Target, the chemotaxis protein CheY of Listeria monocytogenes serovar 1/2a: MLKLLIVDDAMFMRTMIKNIVKDSDFEVVAEAENGLEAVKKYDEVKPDIVTLDITMPEMDGLEALAQIMAKDPSAKVIMCSAMGQQGMVVDAIKKGAKDFIVKPFQADRVLEALEKAAK

Starting antibody Fv, numbered sequentially along each chain: VH: EVQLVESGGGLVQPGRSLRLSCAASGFTIDDYIMNWVRQAPGKGLEWVSGILTIIGRTSYADSVQGRFTISRDNGKNSLYLQMNSLRAEDTALYFCAKEDLENGKGGSFDVWGQGTMVTVSS VL: QSELTQPRSVSGSPGQSVTISCTGSSSNSLAGSYVHWYQQHPGKAPKLLISGNSNRPSGVPDRFSGSKSGNTASLTISGLQAEDEADYYCQSDDTSTQTWVFGTGTDVTVL

Folding the sequences together gives this model.
Amino acid sequence: MLKLLIVDDAMFMRTMIKNIVKDSDFEVVAEAENGLEAVKKYDEVKPDIVTLDITMPEMDGLEALAQIMAKDPSAKVIMCSAMGQQGMVVDAIKKGAKDFIVKPFQADRVLEALEKAAK
Amino acid sequence: EVQLVESGGGLVQPGRSLRLSCAASGFTIDDYIMNWVRQAPGKGLEWVSGILTIIGRTSYADSVQGRFTISRDNGKNSLYLQMNSLRAEDTALYFCAKEDLENGKGGSFDVWGQGTMVTVSS
Amino acid sequence: QSELTQPRSVSGSPGQSVTISCTGSSSNSLAGSYVHWYQQHPGKAPKLLISGNSNRPSGVPDRFSGSKSGNTASLTISGLQAEDEADYYCQSDDTSTQTWVFGTGTDVTVL
Repeated sequence: MLKLLIVDDAMFMRTMIKNIVKDSDFEVVAEAENGLEAVKKYDEVKPDIVTLDITMPEMDGLEALAQIMAKDPSAKVIMCSAMGQQGMVVDAIKKGAKDFIVKPFQADRVLEALEKAAK
Repeated sequence: EVQLVESGGGLVQPGRSLRLSCAASGFTIDDYIMNWVRQAPGKGLEWVSGILTIIGRTSYADSVQGRFTISRDNGKNSLYLQMNSLRAEDTALYFCAKEDLENGKGGSFDVWGQGTMVTVSS
Repeated sequence: QSELTQPRSVSGSPGQSVTISCTGSSSNSLAGSYVHWYQQHPGKAPKLLISGNSNRPSGVPDRFSGSKSGNTASLTISGLQAEDEADYYCQSDDTSTQTWVFGTGTDVTVL
């Protein structure tokens, strides 16, 4: 089982990802509601992969990505974006993110992104 | 000057294949999302396919899913469209287009090529 | 099938204003989406005219303006000129398929 950290300020979105990965090779080991909590929980649980929302209060996803990558350059991070955030997605990938998924989530696309990034 | 130049169009029989190319100059495609858009004679614009060039993630219109394959060669600064199992309804002028990634404007196409004509006829 | 609906044609005299509508469907609403507009003269490639509902790229005259309210986007050409005679397309996302979709196109005639 691969350890998944889910980061999104909306509980509904975190629940959607949990349901999508329920019968997969990914086990949700922690959740975070903002970028500060994400950085802390990354250190605490050492996940194999992270789904990281771009827009969040306190610390947004791009700043959280930068801090995670600074501490662990091998971190495997999938960004979560809305339609119209393509410029932020490209910036994230240049900063080390592996891929992105778009809201509202499609199960096969989410699983494909997680599986490719975990390899 | 930022420029896109398509090539590879022509007359082909139904069921055959063609490969279109798009050469970019004045910018590097590996920072952008690149797209193919087509226009049947006397008809409107139809989005065909797109690729996020930095990681190779692709998307397709339903009308071409499974028959067309978009690809890129970032080293050659070029975009490709492999078109298999061509049908008469694929007859169109095929444009290559760069997606504008500026803040708040996602999904607009700010640079277009002149197009290359594909005619599928027996 | 998730085309954005535009009027087939619109006409106006030089100096007048014309407005082109672009309407989403109930299953593909434009609310919460960005709408972009393109101008296409005969035999030419499309040119980006308006992005992100209302942003006018550099080099586009200020007589072109865009807006969006709910499920309808509008392109307004004020002070219509002969060179504005062209086809106009709106474009937005299809959230259900995470793809792009163009409108049906509007032929603008300058009388």

All structures and outcomes here come from computer predictions of the binding interface, not from measurements.

## Step 1: light 100

With W to Y at light position 100, the design is predicted to bind far better than the starting reference. In CDR-L3, the tryptophan rests against target M83 and Q86, whereas the tyrosine hydrogen-bonds to Q86. Backbone hydrogen bonds also appear in CDR-H3, from heavy G104 to target G87 and M88 and from heavy K105 to target G87. A smaller ring with a polar tip may suit the glutamine and let the neighbouring loop settle. This design becomes the reference.

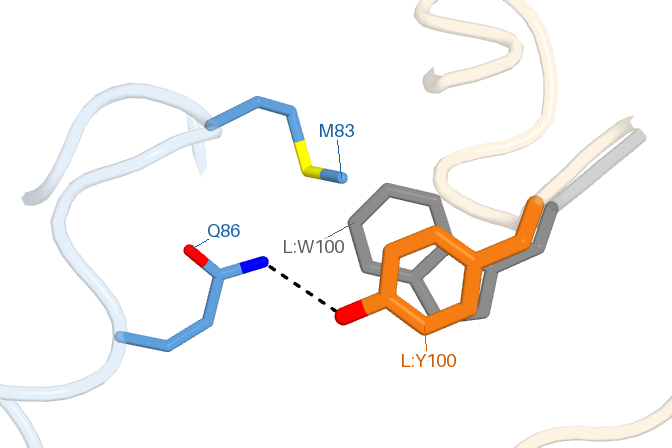
W to Y at light position 100 beside target M83 and Q86, with the old side chain gray, the new one orange and target residues blue. Only one of the repeated predictions is pictured each time, with dashes for its possible hydrogen bonds; a bond that most other predictions lack is treated as absent in the text.

## Step 2: heavy 100 and 108

Relative to the reference, D to N at heavy position 100 with S to A at heavy position 108 greatly weakens the predicted association. Neither CDR-H3 position has a steady target contact before or after. However, heavy G104 trades its backbone bonds to target G87 and M88 for bonding to G84, and heavy N103 meets target M88, suggesting a shifted loop. Neither edit is kept.

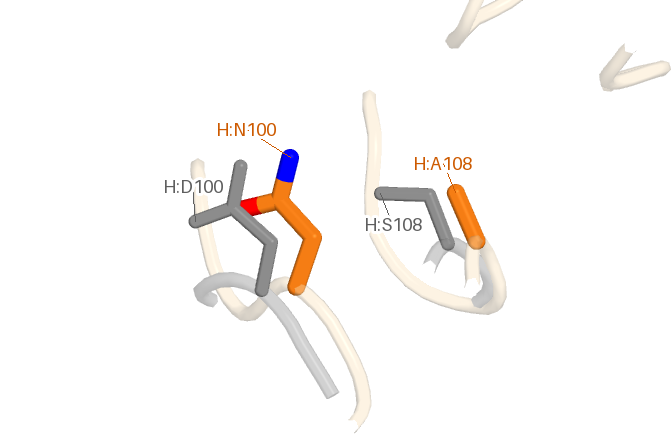
D to N at heavy position 100 and S to A at heavy position 108, with no target residue near enough to draw.

## Step 3: light 95 and 98

For T to G at light position 95 with Q to T at light position 98, predicted affinity is lower than the reference's. Light T95 lies against target M83, which glycine only grazes. Light Q98 hydrogen-bonds to the backbone of target V102 and P104; threonine, probably too short to do so, sits against target F100 instead. The reference stays.

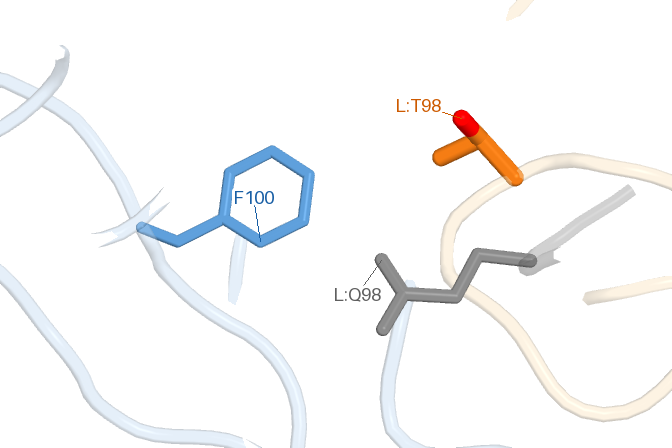
Q to T at light position 98 near target F100, with the old binder laid onto the new pose.

## Step 4: heavy 33 and 52

Combining I to Q at heavy position 33 with L to W at heavy position 52 sharply reduces modelled affinity. In the reference, heavy I33 in CDR-H1 contacts target Q86, and heavy L52 in CDR-H2 contacts target F100. The variant has no reliable pose, so its contacts cannot show whether added polarity or bulk is responsible. Both edits are dropped.

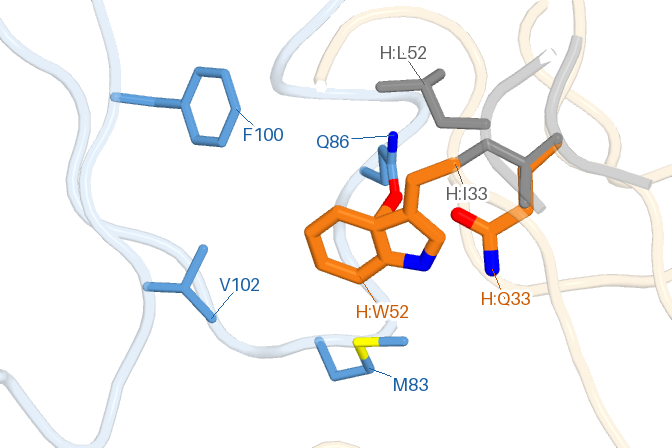
L to W at heavy position 52 and I to Q at heavy position 33 near target M83, Q86, F100 and V102, with the old binder overlaid.

## Step 5: light 95 and 98

T to S at light position 95 with Q to N at light position 98 is expected to weaken the complex, though with some doubt. Serine gives up the packing against target M83. Asparagine still touches target V102 but loses the backbone bonds to V102 and P104, plausibly because its amide has less reach. New contacts, including a salt bridge from heavy R57 to target E112, do not appear to compensate. The reference is unchanged.

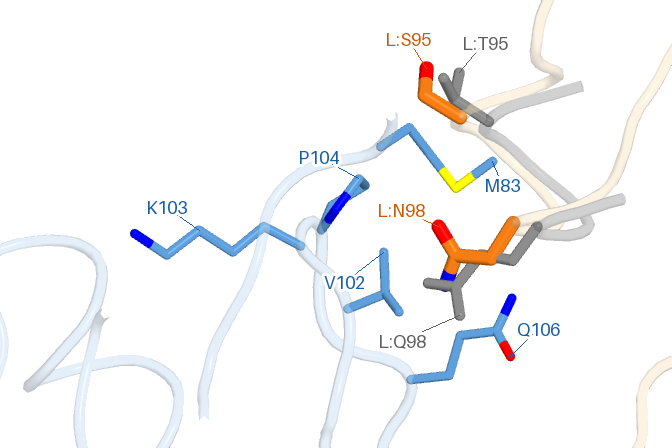
Q to N at light position 98 and T to S at light position 95 near target M83, V102, P104 and Q106.

## Step 6: heavy 57 and 101

The predicted consequence of R to N at heavy position 57 with L to S at heavy position 101 is much weaker binding. Heavy R57 forms a salt bridge with target D99, bonds to the F100 backbone and lies against F100 and R109. Heavy L101 covers target Q86, G87 and V90. Short polar replacements probably sacrifice both charge pairing and packing, but the new pose is too uncertain to tell. Neither is kept.

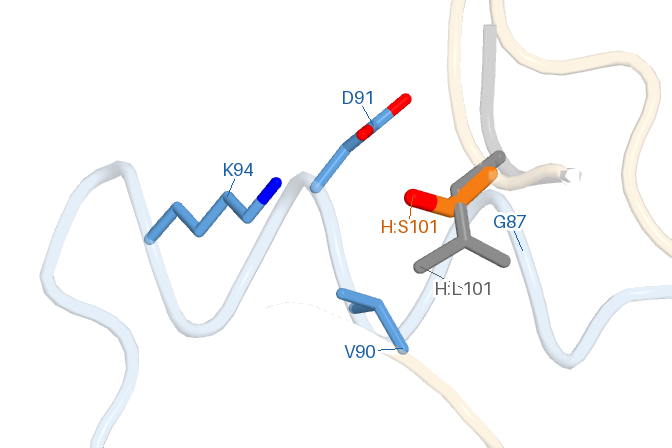
L to S at heavy position 101 near target G87, V90, D91 and K94, with the old binder overlaid.

## Step 7: light 100

If Y to R at light position 100 is made, the reference is predicted to remain the better binder by far. Arginine only brushes target Q86, and the hydrogen bond is gone. Heavy R57 also moves off target F100 and R109 toward D99 and E112. A flexible, charged donor seems a poor substitute for the rigid phenol, and tyrosine stays.

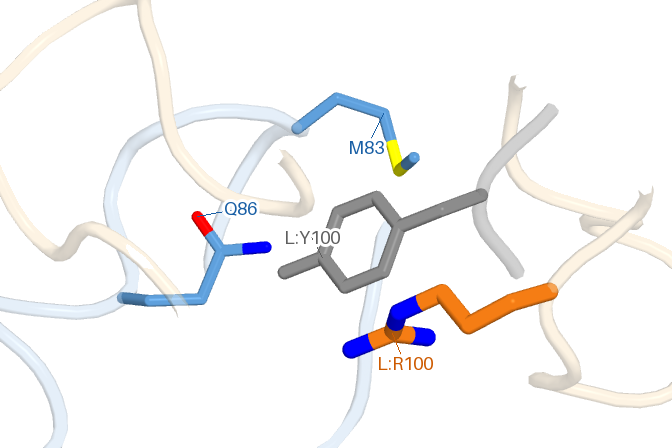
Y to R at light position 100 beside target M83 and Q86.

## Step 8: heavy 57 and 99

Against the reference, R to F at heavy position 57 with E to L at heavy position 99 greatly weakens the computed association. Phenylalanine removes a like charge near target R109 but cannot form the salt bridge to target D99. Heavy E99 only skims target Q86. With no dependable pose, the effects cannot be separated, and both edits are discarded.

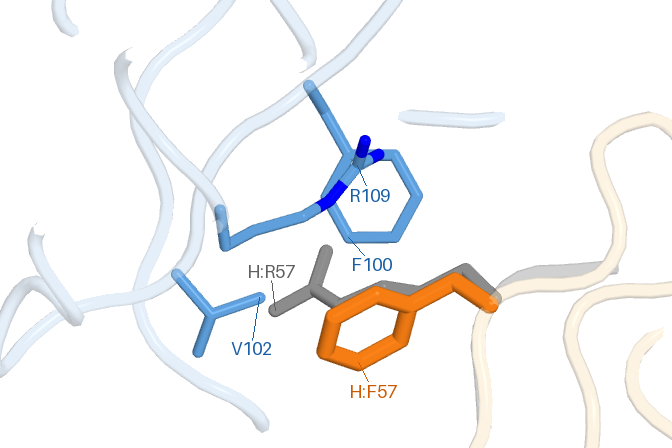
R to F at heavy position 57 near target F100, V102 and R109, with the old binder overlaid.

## Step 9: light 93

For D to S at light position 93, predicted affinity is far below the reference's. This CDR-L3 aspartate rests against target M83, and the serine variant cannot be placed with confidence. That modest contact does not explain so large a loss. The reference stands.

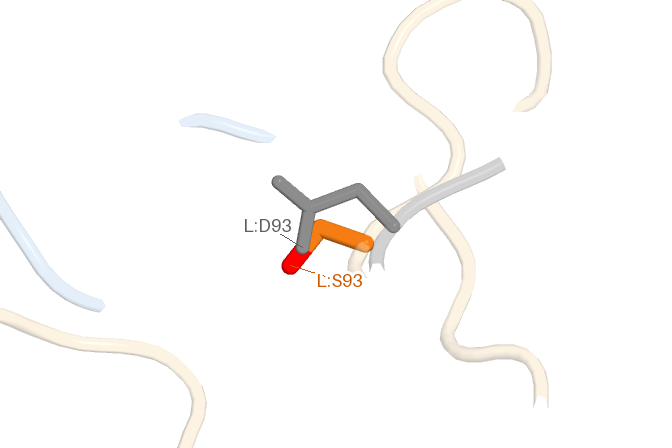
D to S at light position 93, with the old binder overlaid and no target residue near enough to draw.

## Step 10: heavy 54 and 107, light 100

Together, I to A at heavy position 54, G to N at heavy position 107 and Y to L at light position 100 sharply lower modelled affinity. Alanine has little of the surface that heavy I54 lays against target I93 and K94. Leucine cannot replace the tyrosine's hydrogen bond to target Q86, a residue heavy G107 also grazes. No trustworthy pose shows which change matters, and none is kept.

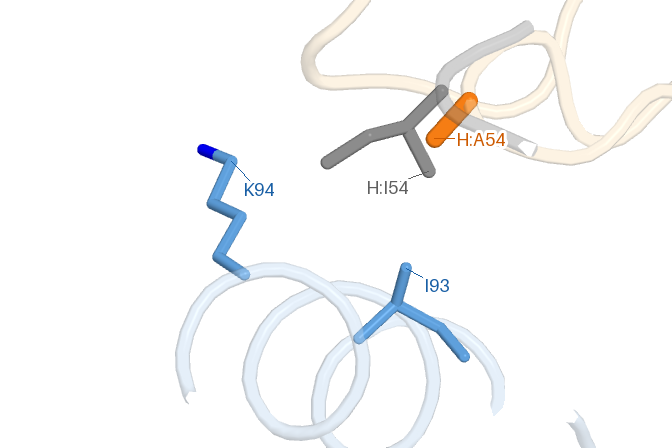
I to A at heavy position 54 beside target I93 and K94.

## Step 11: heavy 54 and 57, light 96

I to M at heavy position 54, R to T at heavy position 57 and S to T at light position 96 are expected to weaken the complex greatly. The original residues respectively contact target I93 and K94, pair with target D99, and bond through the backbone to target Q106. Losing the arginine is a plausible cause, but it is not isolated and the pose is unresolved. The reference stays.

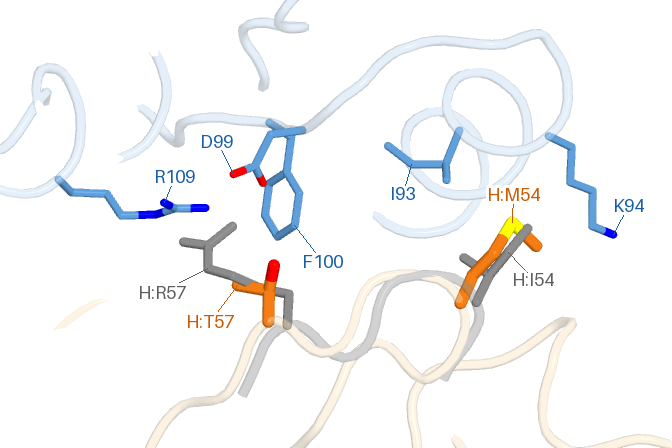
R to T at heavy position 57 and I to M at heavy position 54 near target I93, K94, D99, F100 and R109.

## Step 12: heavy 107, light 93

The computed consequence of G to Q at heavy position 107 with D to F at light position 93 is weaker binding. Where glycine hardly reaches target Q86, glutamine presses against M83, G84 and Q86. The phenylalanine, however, only grazes target M83 and V102, and heavy K105 loses its backbone bond to target G87. The added bulk may displace CDR-H3. Both edits are dropped.

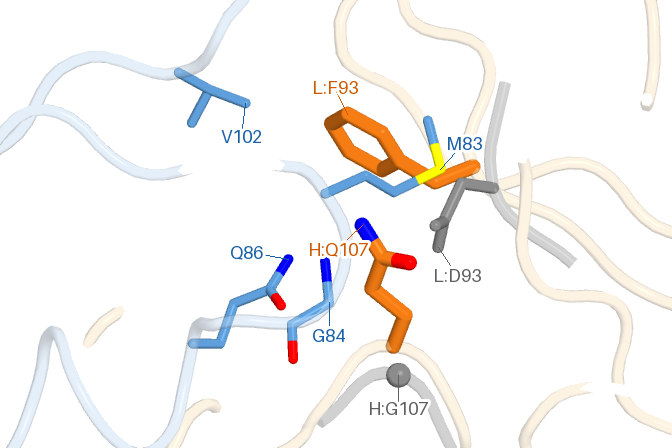
G to Q at heavy position 107 and D to F at light position 93 near target M83, G84, Q86 and V102.

## Step 13: heavy 54, light 98

With I to L at heavy position 54 and Q to T at light position 98, the design is predicted to bind less well than the reference. Leucine preserves the contact with target I93 and K94. Threonine loses the bonds to the target backbone at V102 and P104, making it the likelier cause. Neither is carried forward.

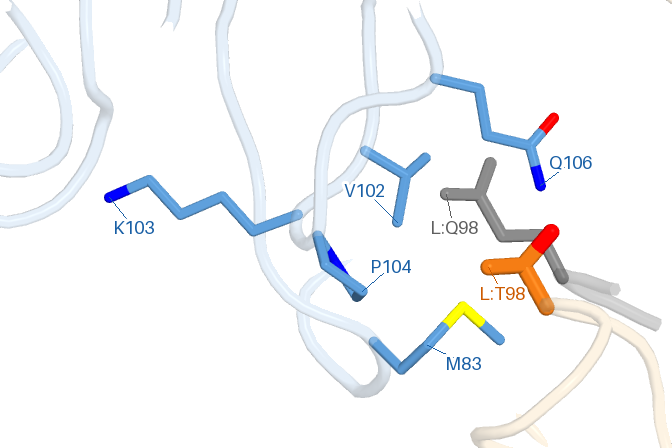
Q to T at light position 98 near target V102, P104 and Q106.

## Step 14: heavy 32 and 107, light 98

Relative to the reference, Y to F at heavy position 32, G to D at heavy position 107 and Q to T at light position 98 greatly weaken the predicted association. Heavy Y32 has no steady target contact, while the other edits put a charge near target Q86 and remove the amide that bonds to target V102 and P104. The pose is too uncertain to assign a cause. The reference stands.

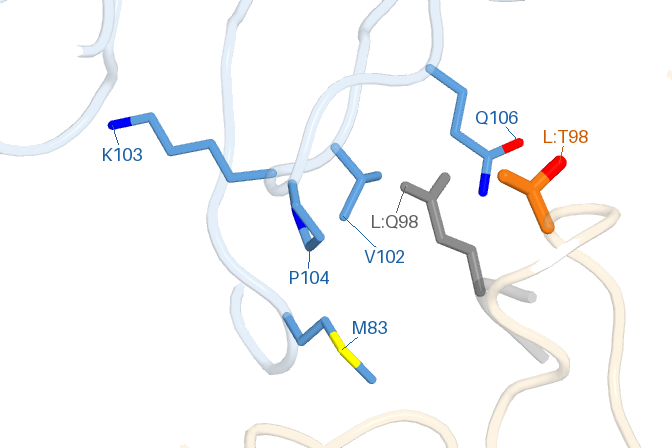
Q to T at light position 98 near target M83, V102, K103, P104 and Q106.

## Step 15: heavy 107, light 93 and 98

For G to L at heavy position 107, D to Y at light position 93 and Q to W at light position 98, computed affinity is far lower. All add bulk where the reference approaches target Q86, M83 and V102. Crowding is plausible, though no reliable pose confirms it. None is kept.

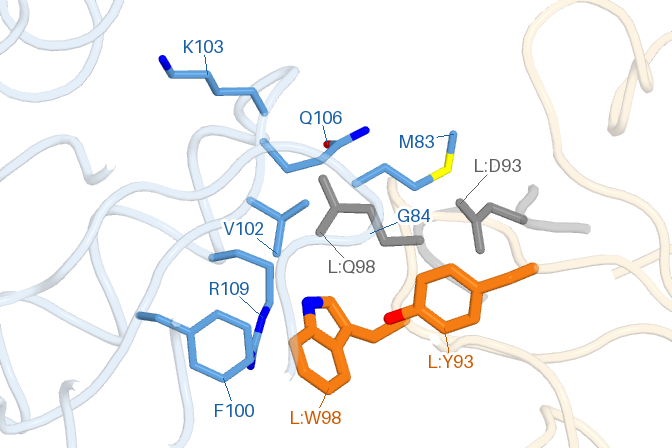
Q to W at light position 98 and D to Y at light position 93 near target M83, F100, V102 and Q106.

## Step 16: heavy 55 and 105, light 93

Combining I to Y at heavy position 55, K to S at heavy position 105 and D to V at light position 93 sharply reduces predicted affinity. Heavy I55 fits against target I93 and D99, heavy K105 bonds through its backbone to target G87, and light D93 meets target M83. The variant cannot be placed reliably, leaving the cause open. The reference is unchanged.

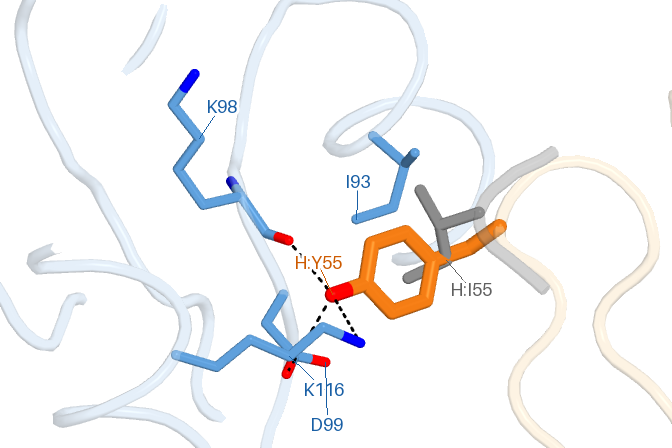
I to Y at heavy position 55 near target I93, K98, D99 and K116.

## Step 17: heavy 108, light 33

S to A at heavy position 108 with S to L at light position 33 is expected to strengthen the complex slightly. Neither position, in CDR-H3 and CDR-L1 respectively, steadily touches the target before or after, so contacts do not explain the gain. Tolerance of the alanine here hints that the loss in step 2 comes from replacing heavy D100. Both edits enter the reference.

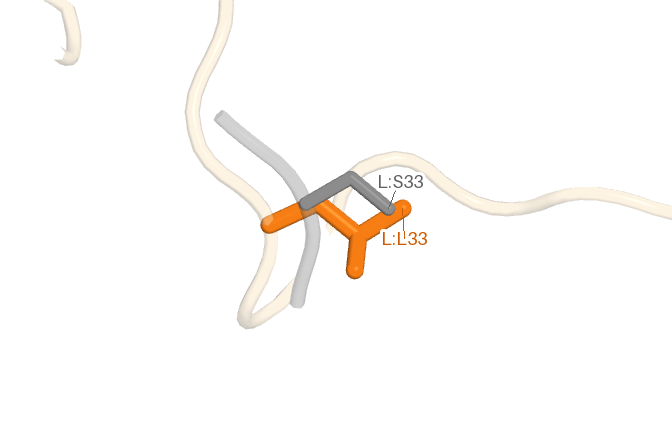
S to L at light position 33, with no target residue near enough to draw.

## Step 18: heavy 103, light 34 and 93

The predicted consequence of N to D at heavy position 103, Y to D at light position 34 and D to S at light position 93 is stronger binding. The first two positions have no steady target contact in either form, and light S93 rests against target M83 as the aspartate does. The same serine alone fares far worse in step 9, so its effect appears to depend on context. The new aspartates may offset the lost charge, but the contacts offer no explanation. All three edits are kept.

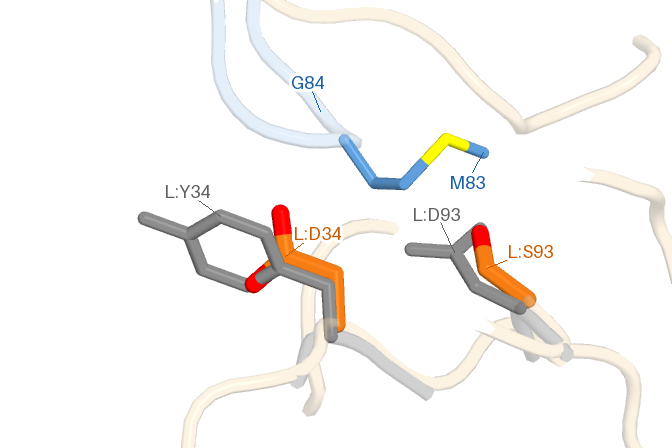
D to S at light position 93 and Y to D at light position 34 near target M83 and G84.

## What the predictions favor

The best design overall comes from step 18: VH: EVQLVESGGGLVQPGRSLRLSCAASGFTIDDYIMNWVRQAPGKGLEWVSGILTIIGRTSYADSVQGRFTISRDNGKNSLYLQMNSLRAEDTALYFCAKEDLEDGKGGAFDVWGQGTMVTVSS VL: QSELTQPRSVSGSPGQSVTISCTGSSSNSLAGLDVHWYQQHPGKAPKLLISGNSNRPSGVPDRFSGSKSGNTASLTISGLQAEDEADYYCQSSDTSTQTYVFGTGTDVTVL

It carries the edits of steps 1, 17 and 18 and is predicted to bind far better than the start, with moderate confidence in its interface.

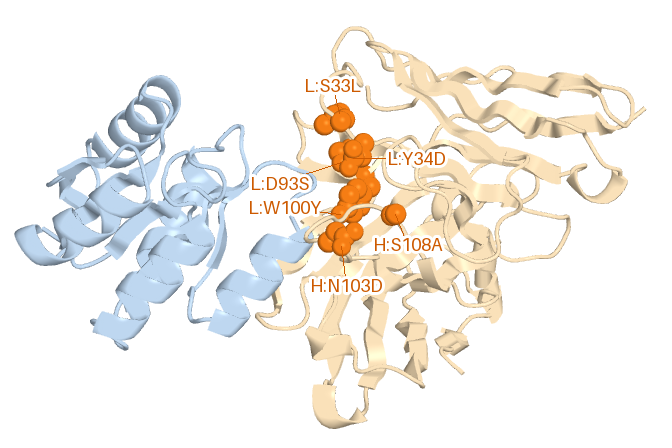
The final complex, with the target pale blue, the binder pale orange and side chains that differ from the start as orange spheres.

Around target Q86 to V90, the predictions favor tyrosine at light position 100, the only gain traced to a single edit. They also favor a CDR-H3 whose backbone at heavy G104 and K105 can bond to the target helix, with glycine retained at heavy position 107.

The best design keeps aliphatic side chains at heavy positions 33, 52, 54, 55 and 101 against target Q86, V90, I93 and F100. Heavy D31 pairs with target K94, heavy R57 pairs with target D99, and the long amide of light Q98 reaches the target backbone at V102 and P104. Support for these rests on contacts and combined edits, since none is changed alone.

The predictions disfavor combinations that replace heavy R57, shorten light Q98 or add large aromatics at contact positions. Beside target M83, they favor a small polar residue at light position 93, with serine succeeding only alongside other edits.